Scientist: A tyrosine between a proline and an arginine marks a loop in our target, an N-acetyltransferase domain-containing protein from Chlamydiota. An 80-residue minibinder sits around that loop.

The target sequence is: MNLETDFDIRYSTMDDFRYLKEWFTDERAVDDYPFSEKEKEEALKNWIGFSKFKASLTGLLGDAPVAIGTLFLMPYRKVAHHCSFYLMVDPKYRRQGIGTMMVKNLINLAKTRFRLEAVHVEVFEPSGLIPILKKLHFVEIIRQQNFVKVHGESRARLVWEVRT

The starting binder is: MMTPPDIMHKLFRKGMKAMFLLIEINLKMKELAEMPPEDRAELIAEIKKVMEKLQARYGSMLPEQKAELEELKKELKEYE

In silico complex, binder last:
């Protein structure tokens, strides 16, 4: 598959929940997110629920869904010019530039459809997302050392921001 | 200041249904502000319907969600 010619984007639907469930089958998938395995199914339903606002994008290689990225719009007017996002790339398709393409499209969605002024993302260090964030001009605005513990090891919680 | 991820942490555990309704109202209010006054009546009615859905679950809303609904009601009256 050629990423430049075969990669496409569509708005997610609620049916795309099945792809999130599939990609989160690995028990280690929740390690990079603030929800536990016990909380996973409800969290994924809430995640894909933002598709109702056309705030969620599904990445395709050919006909195959390979990623879902979703803007989380804010419910409070005083901060509604900001958003955050989640991104999940099918583990089998990682390190092929799909994450970069997805984040580029999420930034564009935030800017053009929702006219937002900033996009945030939470990251637990170390993370493969960090190189993508640096490349796309996000800046680290919050660092909480040893904030989360995963399998007995402490990880920093970061928040990165890009102005749109 | 609280970041968007901090806000989502709290809401993913409690208050998600009210959150979606508040987001819907916010998007409709933004659209309303861009409309000529003569075209607003139908959208105002739609916003009021969403506010009724939110009011029906008032008892299960977080305090900050309740406060937000009350502010939106005041703001909507300014368009009427």
């Amino acid at each position: 598959m050629n990423l430049e010619t075969d990669f496409d984007i569509r708005y997610s639907t609620m049916d795309d929940f099945r792809y999130l469930k599939e990609w989160f089958t690995d028990e280690r998938a929740v390690d990079d997110y603030p929800f536990s395995e016990k909380e996973k199914e409800e969290a994924l339903k809430n995640w894909i629920g933002f598709s109702k606002f056309k705030a969620s994008l599904t990445g395709l290689l050919g006909d195959a869904p390979v990623a879902i990225g979703t803007l989380f719009l804010m419910p409070y007017r005083k901060v509604a010019h900001h958003c955050s996002f989640y991104l999940m790339v099918d583990p089998k398709y990682r390190r092929q530039g799909i994450g970069t393409m997805m984040v580029k499209n999420l930034i564009n969605l935030a800017k053009t459809r929702f006219r937002l002024e900033a996009v945030h993302v939470e990251v637990f260090e170390p993370s493969g997302l960090i190189p993508i964030l640096k490349k796309l001009h996000f800046v680290e605005i919050i660092r909480q050392q040893n904030f989360v513990k995963v399998h007995g090891e402490s990880r920093a919680r970061l928040v990165w921001e890009v102005r749109t | 200041m609280m970041t968007p991820p901090d806000i989502m942490h709290k809401l993913f555990r409690k208050g998600m249904k009210a959150m979606f309704l508040l987001i819907e109202i916010n998007l409709k209010m933004k659209e309303l502000a861009e409309m000529p006054p003569e075209d607003r009546a139908e959208l105002i009615a739609e916003i009021k319907k969403v506010m009724e859905k939110l009011q029906a679950r008032y008892g299960s809303m977080l305090p900050e969600q309740k406060a937000e609904l009350e502010e939106l009601k005041k703001e909507l009256k300014e368009y009427e």

How do they meet?

Colleague: Every structure and outcome here is a computational estimate, and none has been measured. Your tyrosine is target Y76, which meets binder helix 4 along with its neighbour R77. Helix 1 lies against the target's strands and M74, while helix 2 covers the hydrophobic target residues F50, F53, L73 and P75. We compare each variant with the reference, the best design so far.

Scientist: Binder I7 in helix 1 rests against target M74 and Y76. Does I7→V leave binding intact?

Colleague: Yes, predicted binding is essentially untouched. Valine keeps both contacts and also meets target P75, so the extra carbon seems dispensable. A tie leaves the reference unchanged.

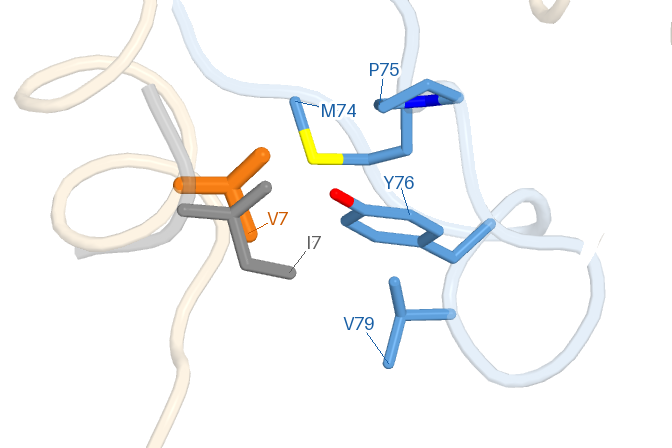
I7→V near target M74, P75 and Y76, with the old side chain gray, the new one orange and target residues blue. These views use one predicted model apiece and draw its polar contacts as dashes; a bond that most other predictions lack is treated as absent in the text.

Scientist: Binder H9, also in helix 1, touches target P34 and hydrogen-bonds to E122. What does H9→R do to the interaction?

Colleague: Nothing notable; the modelled interaction holds. Arginine keeps P34 and forms a salt bridge with E122, but approaches the target's positive R157. Attraction and repulsion may cancel.

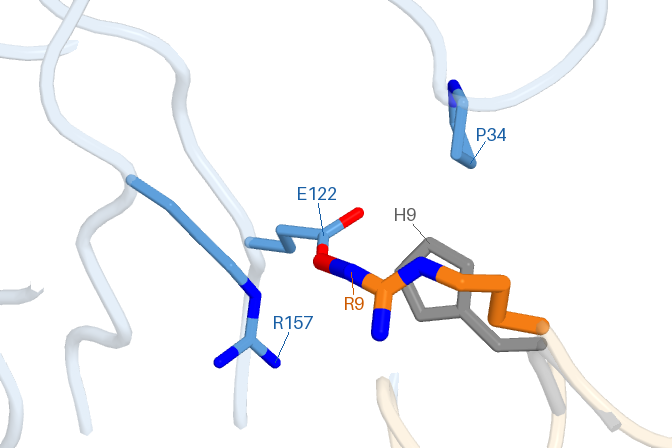
H9→R beside target P34, E122 and R157.

Scientist: Further along, binder F12 contacts target N46, F72 and Y86. Would F12→M tighten or loosen the grip?

Colleague: Neither, by the prediction. Methionine trades those contacts for one with target A43. A flexible hydrophobic chain may be an adequate stand-in for the ring, though the contacts alone don't explain the tie.

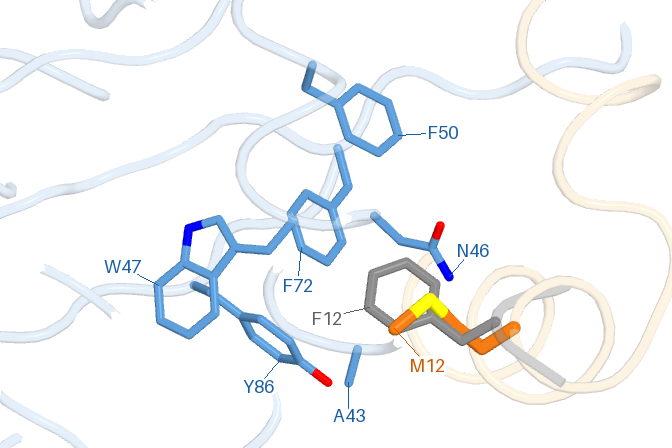
F12→M among target A43, N46, F72 and Y86.

Scientist: In helix 4, binder E68 lies against target Y76 and hydrogen-bonds to the backbone of R77. Would E68→K be expected to raise or lower binding?

Colleague: Lower it, most likely, and by a lot. Lysine still touches Y76 but loses the hydrogen bond, and distant binder residues T3 and P4 lose contacts too. Lysine's side chain cannot accept that bond, and its positive charge probably sits poorly near R77.

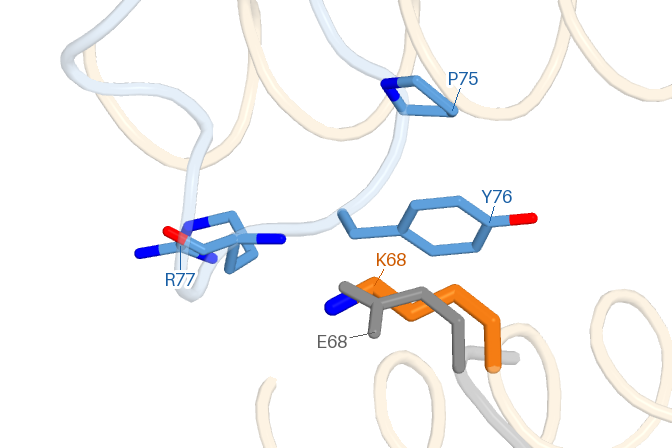
E68→K beside target P75, Y76 and R77.

Scientist: Binder E75, on the same helix, forms a salt bridge with target R77. Does binding survive E75→L intact?

Colleague: Yes, it is predicted to. Leucine rests against R77 without the charge pairing, and the bridge from binder E34 to target R115 also disappears. Neither bridge appears essential. The starting design is still the reference.

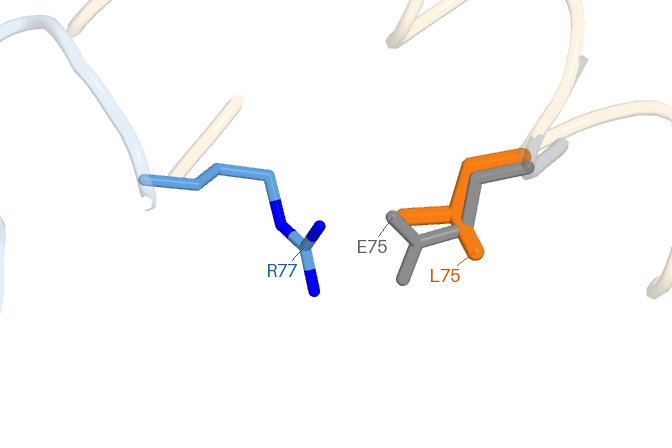
E75→L next to target R77.

Scientist: Binder P4, at the start of helix 1, touches target M74, H82, C83, S84 and H120, while binder E75 pairs with R77. Rate P4→I with E75→D as positive, negative or null for affinity.

Colleague: Positive in the prediction, so this variant becomes the reference. I4 keeps proline's partners and adds target V79, and D75 retains the salt bridge. Binder T3 leaves target H120 for I142 and a hydrogen bond to R157, while binder P5 trades target S84 and H120 for V159. Isoleucine may fill its pocket better, but neither substitution is tested alone.

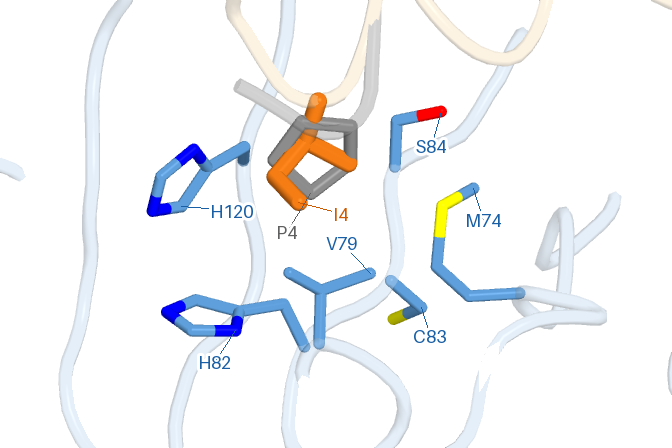
P4→I among target M74, V79, H82, C83, S84 and H120.

Scientist: Binder F12 now touches target A43, N46, W47 and F72, with a backbone hydrogen bond to N46. In helix 2, binder I23 meets target F50, F53, L73 and P75. Does F12→W with I23→F leave binding intact?

Colleague: No, it severely impairs predicted binding. W12 keeps the four neighbours and adds target Y86 but loses the hydrogen bond, while F23 retains only F53 and L73. The larger side chains may fit poorly, and either or both could be responsible.

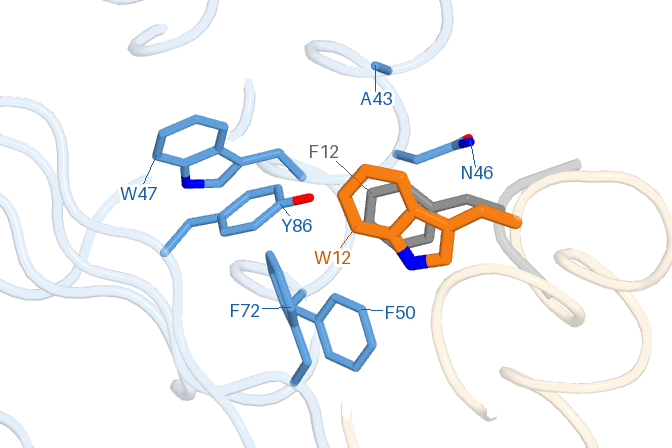
F12→W among target A43, N46, W47, F72 and Y86.

Scientist: From those same reference contacts, say what F12→W with I23→N does to the interaction.

Colleague: It loosens the computed interaction greatly. The binder cannot be placed reliably on the target, so there are no new contacts to interpret. Burying polar asparagine against a hydrophobic patch could be costly, but tryptophan may also contribute.

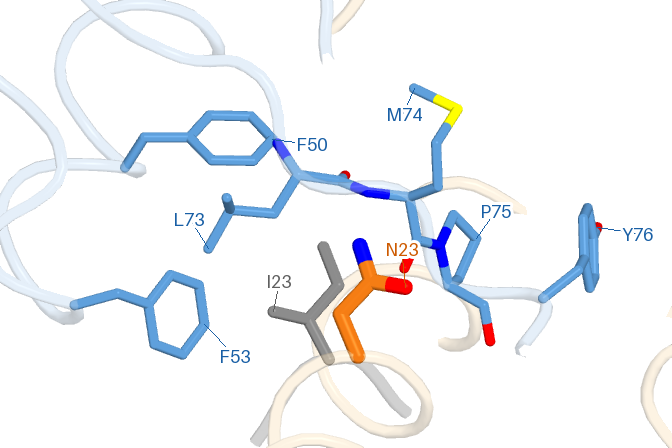
I23→N laid onto the earlier design's pose, near target F50, F53, L73 and P75.

Scientist: Binder I7 touches target M74 and Y76, and binder I23 sits on that hydrophobic patch. Would I7→W with I23→V tighten or loosen the grip?

Colleague: Loosen it, as modelled. W7 adds target P75 and V79, while V23 loses F50. Helix 2 gains contacts, including a salt bridge from binder E24 to target K52, but binder T3 loses target I142 and R157, and binder I4 loses C83. The bulky ring may displace the start of helix 1, although this pair alone cannot show that.

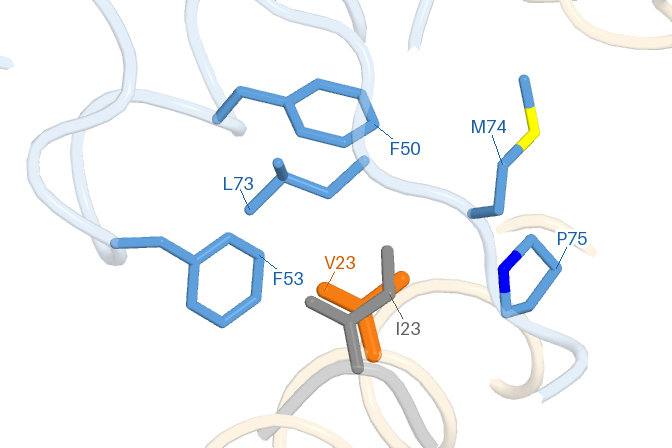
I23→V, from the paired variant, near target F50, F53, L73 and P75.

Scientist: Relative to the reference, with its four target partners at position 23, would I23→V alone raise or lower binding?

Colleague: Neither; expected binding is about the same. Valine again loses target F50. Binder F12 gains target Y86, binder E24 gains F53, and binder M8 loses M74. Since valine is tolerated, the previous decline probably comes from W7, alone or in combination. The reference keeps I23.

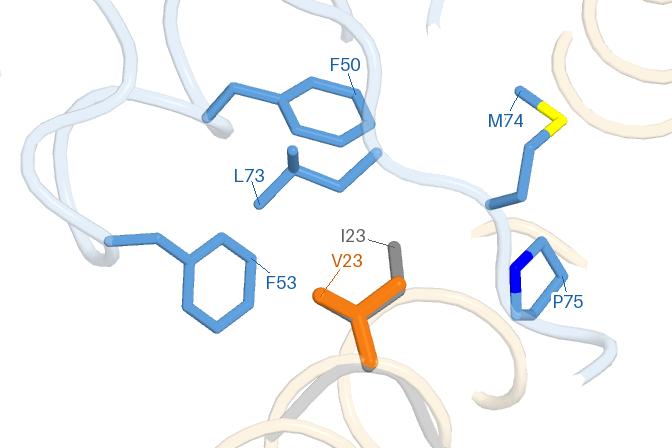
I23→V alone, near target F50, F53, L73 and P75.

Scientist: Binder M16, early in helix 2, touches target N46. Does binding survive M16→I intact?

Colleague: Yes, and predicted binding improves, so I16 joins I4 and D75 in the reference. Isoleucine also touches only N46, so its contacts don't explain the gain. Perhaps a less flexible side chain gives up less freedom on binding.

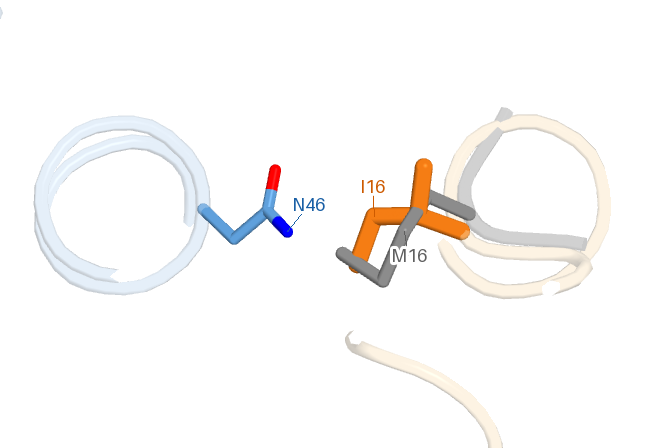
M16→I next to target N46.

Scientist: In this reference, binder F12 also reaches target F50, and binder L72 in helix 4 lies against target R77. How would you rate F12→Y with L72→E for affinity?

Colleague: Negative, by the prediction. E72 adds a salt bridge with R77, but binder N26 loses its contact there. Y12 touches only target N46 and F72 and lacks the backbone hydrogen bond. The added hydroxyl may not suit the pocket, or leucine may serve better beside R77; the effects aren't separated.

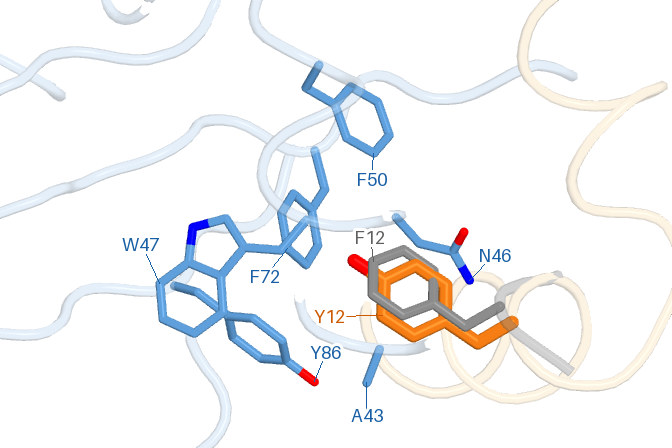
F12→Y among target A43, N46, W47, F50 and F72.

Scientist: Take binder F12 in that pocket and I23 on its patch, both touching target F50. Does F12→M with I23→V leave binding intact?

Colleague: Yes, computed binding hardly changes. M12 keeps target N46, F72 and the backbone hydrogen bond. V23 keeps target F53, L73 and P75, and binder E24 gains F53. Both positions lose F50, yet they seem to tolerate smaller side chains that stay hydrophobic.

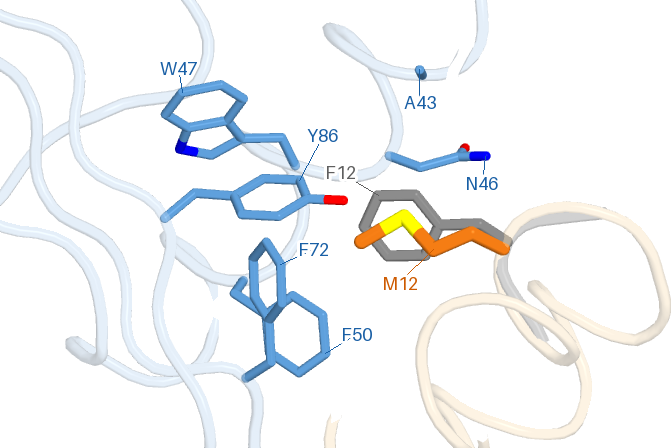
F12→M among target N46, W47, F50 and F72.

Scientist: Binder H9 touches target P34 and hydrogen-bonds to E122, a helical turn from F12 in its pocket. What does H9→R with F12→M do to the interaction?

Colleague: Nothing notable is predicted. R9 again pairs with E122 while sitting near target R157, and M12 keeps N46, F72 and the backbone bond. Each was neutral alone in the starting design, and they appear to offer nothing extra together.

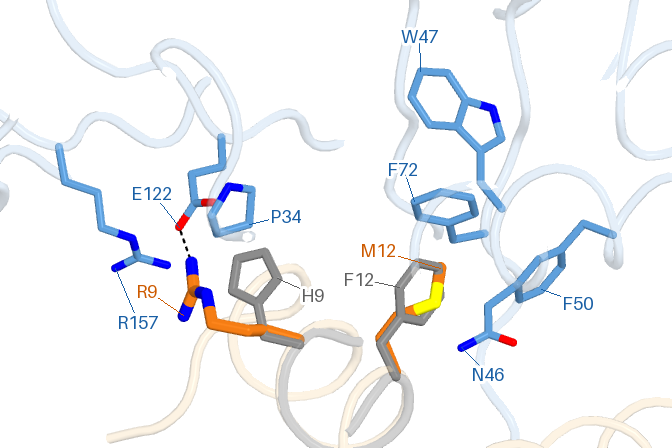
F12→M and H9→R near target P34, N46, F72, E122 and R157.

Scientist: Binder L27 in helix 2 leans on target F53 and F114. Would L27→F tighten or loosen the grip?

Colleague: Neither is expected. Phenylalanine keeps both and adds target L73, while binder E34 loses its bridge to target R115. There seems to be room for a ring, without a net benefit.

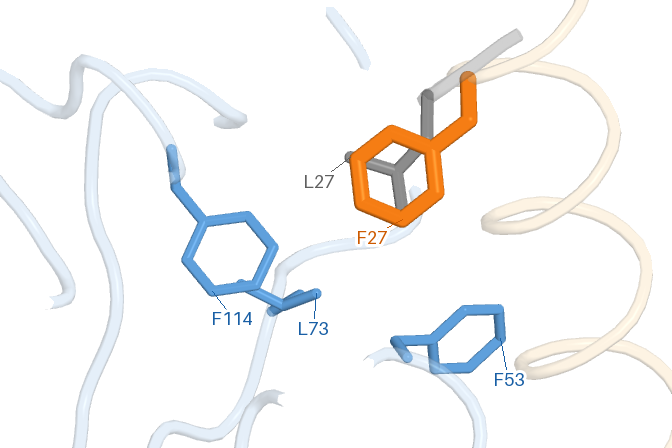
L27→F beside target F53, L73 and F114.

Scientist: Binder L11 in helix 1 covers target P75, and binder E71 in helix 4 only grazes target R77. Would L11→D with E71→D raise or lower binding?

Colleague: Lower it sharply, according to the prediction. D11 leaves P75 and hydrogen-bonds to target Y76, while D71 stays at the fringe. Binder T3 loses its bond to target R157, and binder I4 loses C83 and S84. Putting a charge at a hydrophobic contact is the likelier cause, although L11→D isn't isolated.

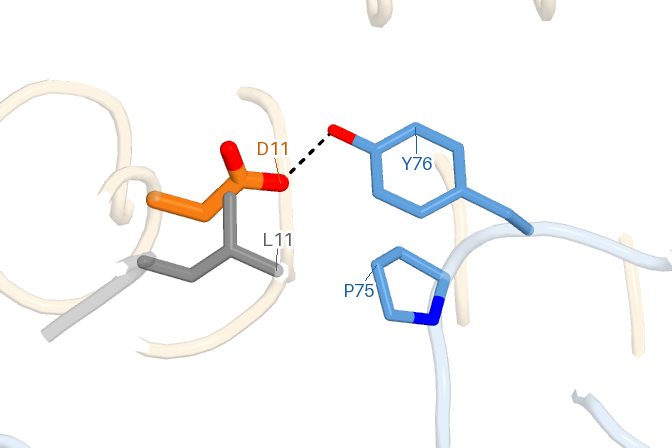
L11→D beside target P75 and Y76.

Scientist: Binder E24 in helix 2 just brushes target F53, and binder Q65 in helix 4 rests on target Y76. Does binding survive E24→L with Q65→M?

Colleague: Yes, it stays intact in the model, and the reference stands. L24 makes fuller contact with F53, and M65 stays on Y76. These positions may be too peripheral for extra hydrophobic surface to matter.

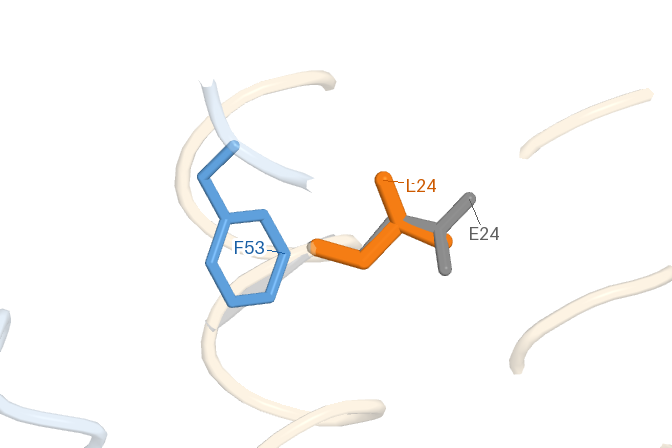
E24→L next to target F53.

Scientist: Which design is best overall?

Colleague: The one carrying P4→I, M16→I and E75→D. It is predicted to bind far better than the start, with a confidently modelled interface.

Its sequence is: MMTIPDIMHKLFRKGIKAMFLLIEINLKMKELAEMPPEDRAELIAEIKKVMEKLQARYGSMLPEQKAELEELKKDLKEYE

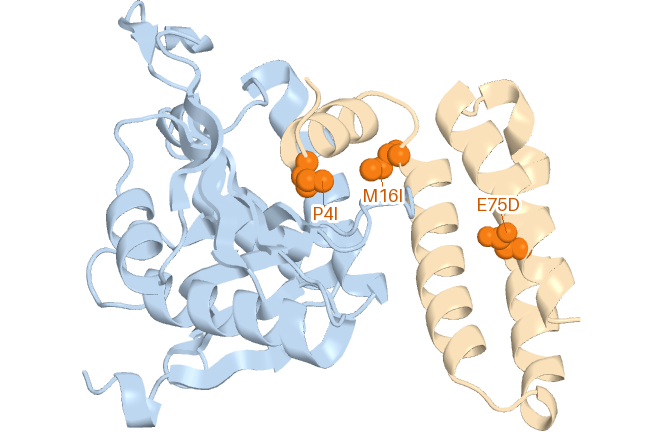
The final complex, with the target pale blue, the binder pale orange and the side chains that differ from the start as orange spheres.

Scientist: So what does this target want from a binder?

Colleague: The predictions favor hydrophobic side chains of moderate size around the target's F72 to P75 stretch and the nearby helix. On the binder, that means isoleucine at 4 reaching target V79, leucine at 11 over P75, and isoleucine or valine at 7 and 23. Position 12 takes phenylalanine or methionine. Isoleucine at 16, against target N46, is the only gain traced to a single substitution.

Beside target Y76 and R77, they favor glutamate at binder 68, where it accepts a backbone hydrogen bond and, in the final design, forms a salt bridge. Aspartate at 75 also pairs with R77, though that position looks more forgiving, as do binder 9, 24, 27 and 65.

They argue most directly against lysine at 68, and probably against tryptophan at 7. Aspartate at 11, tryptophan or tyrosine at 12, phenylalanine or asparagine at 23, and glutamate at 72 deserve caution, though each appears only in paired substitutions. An extra contact or salt bridge is no guarantee of better predicted binding, so check what the rest of the interface gives up for it.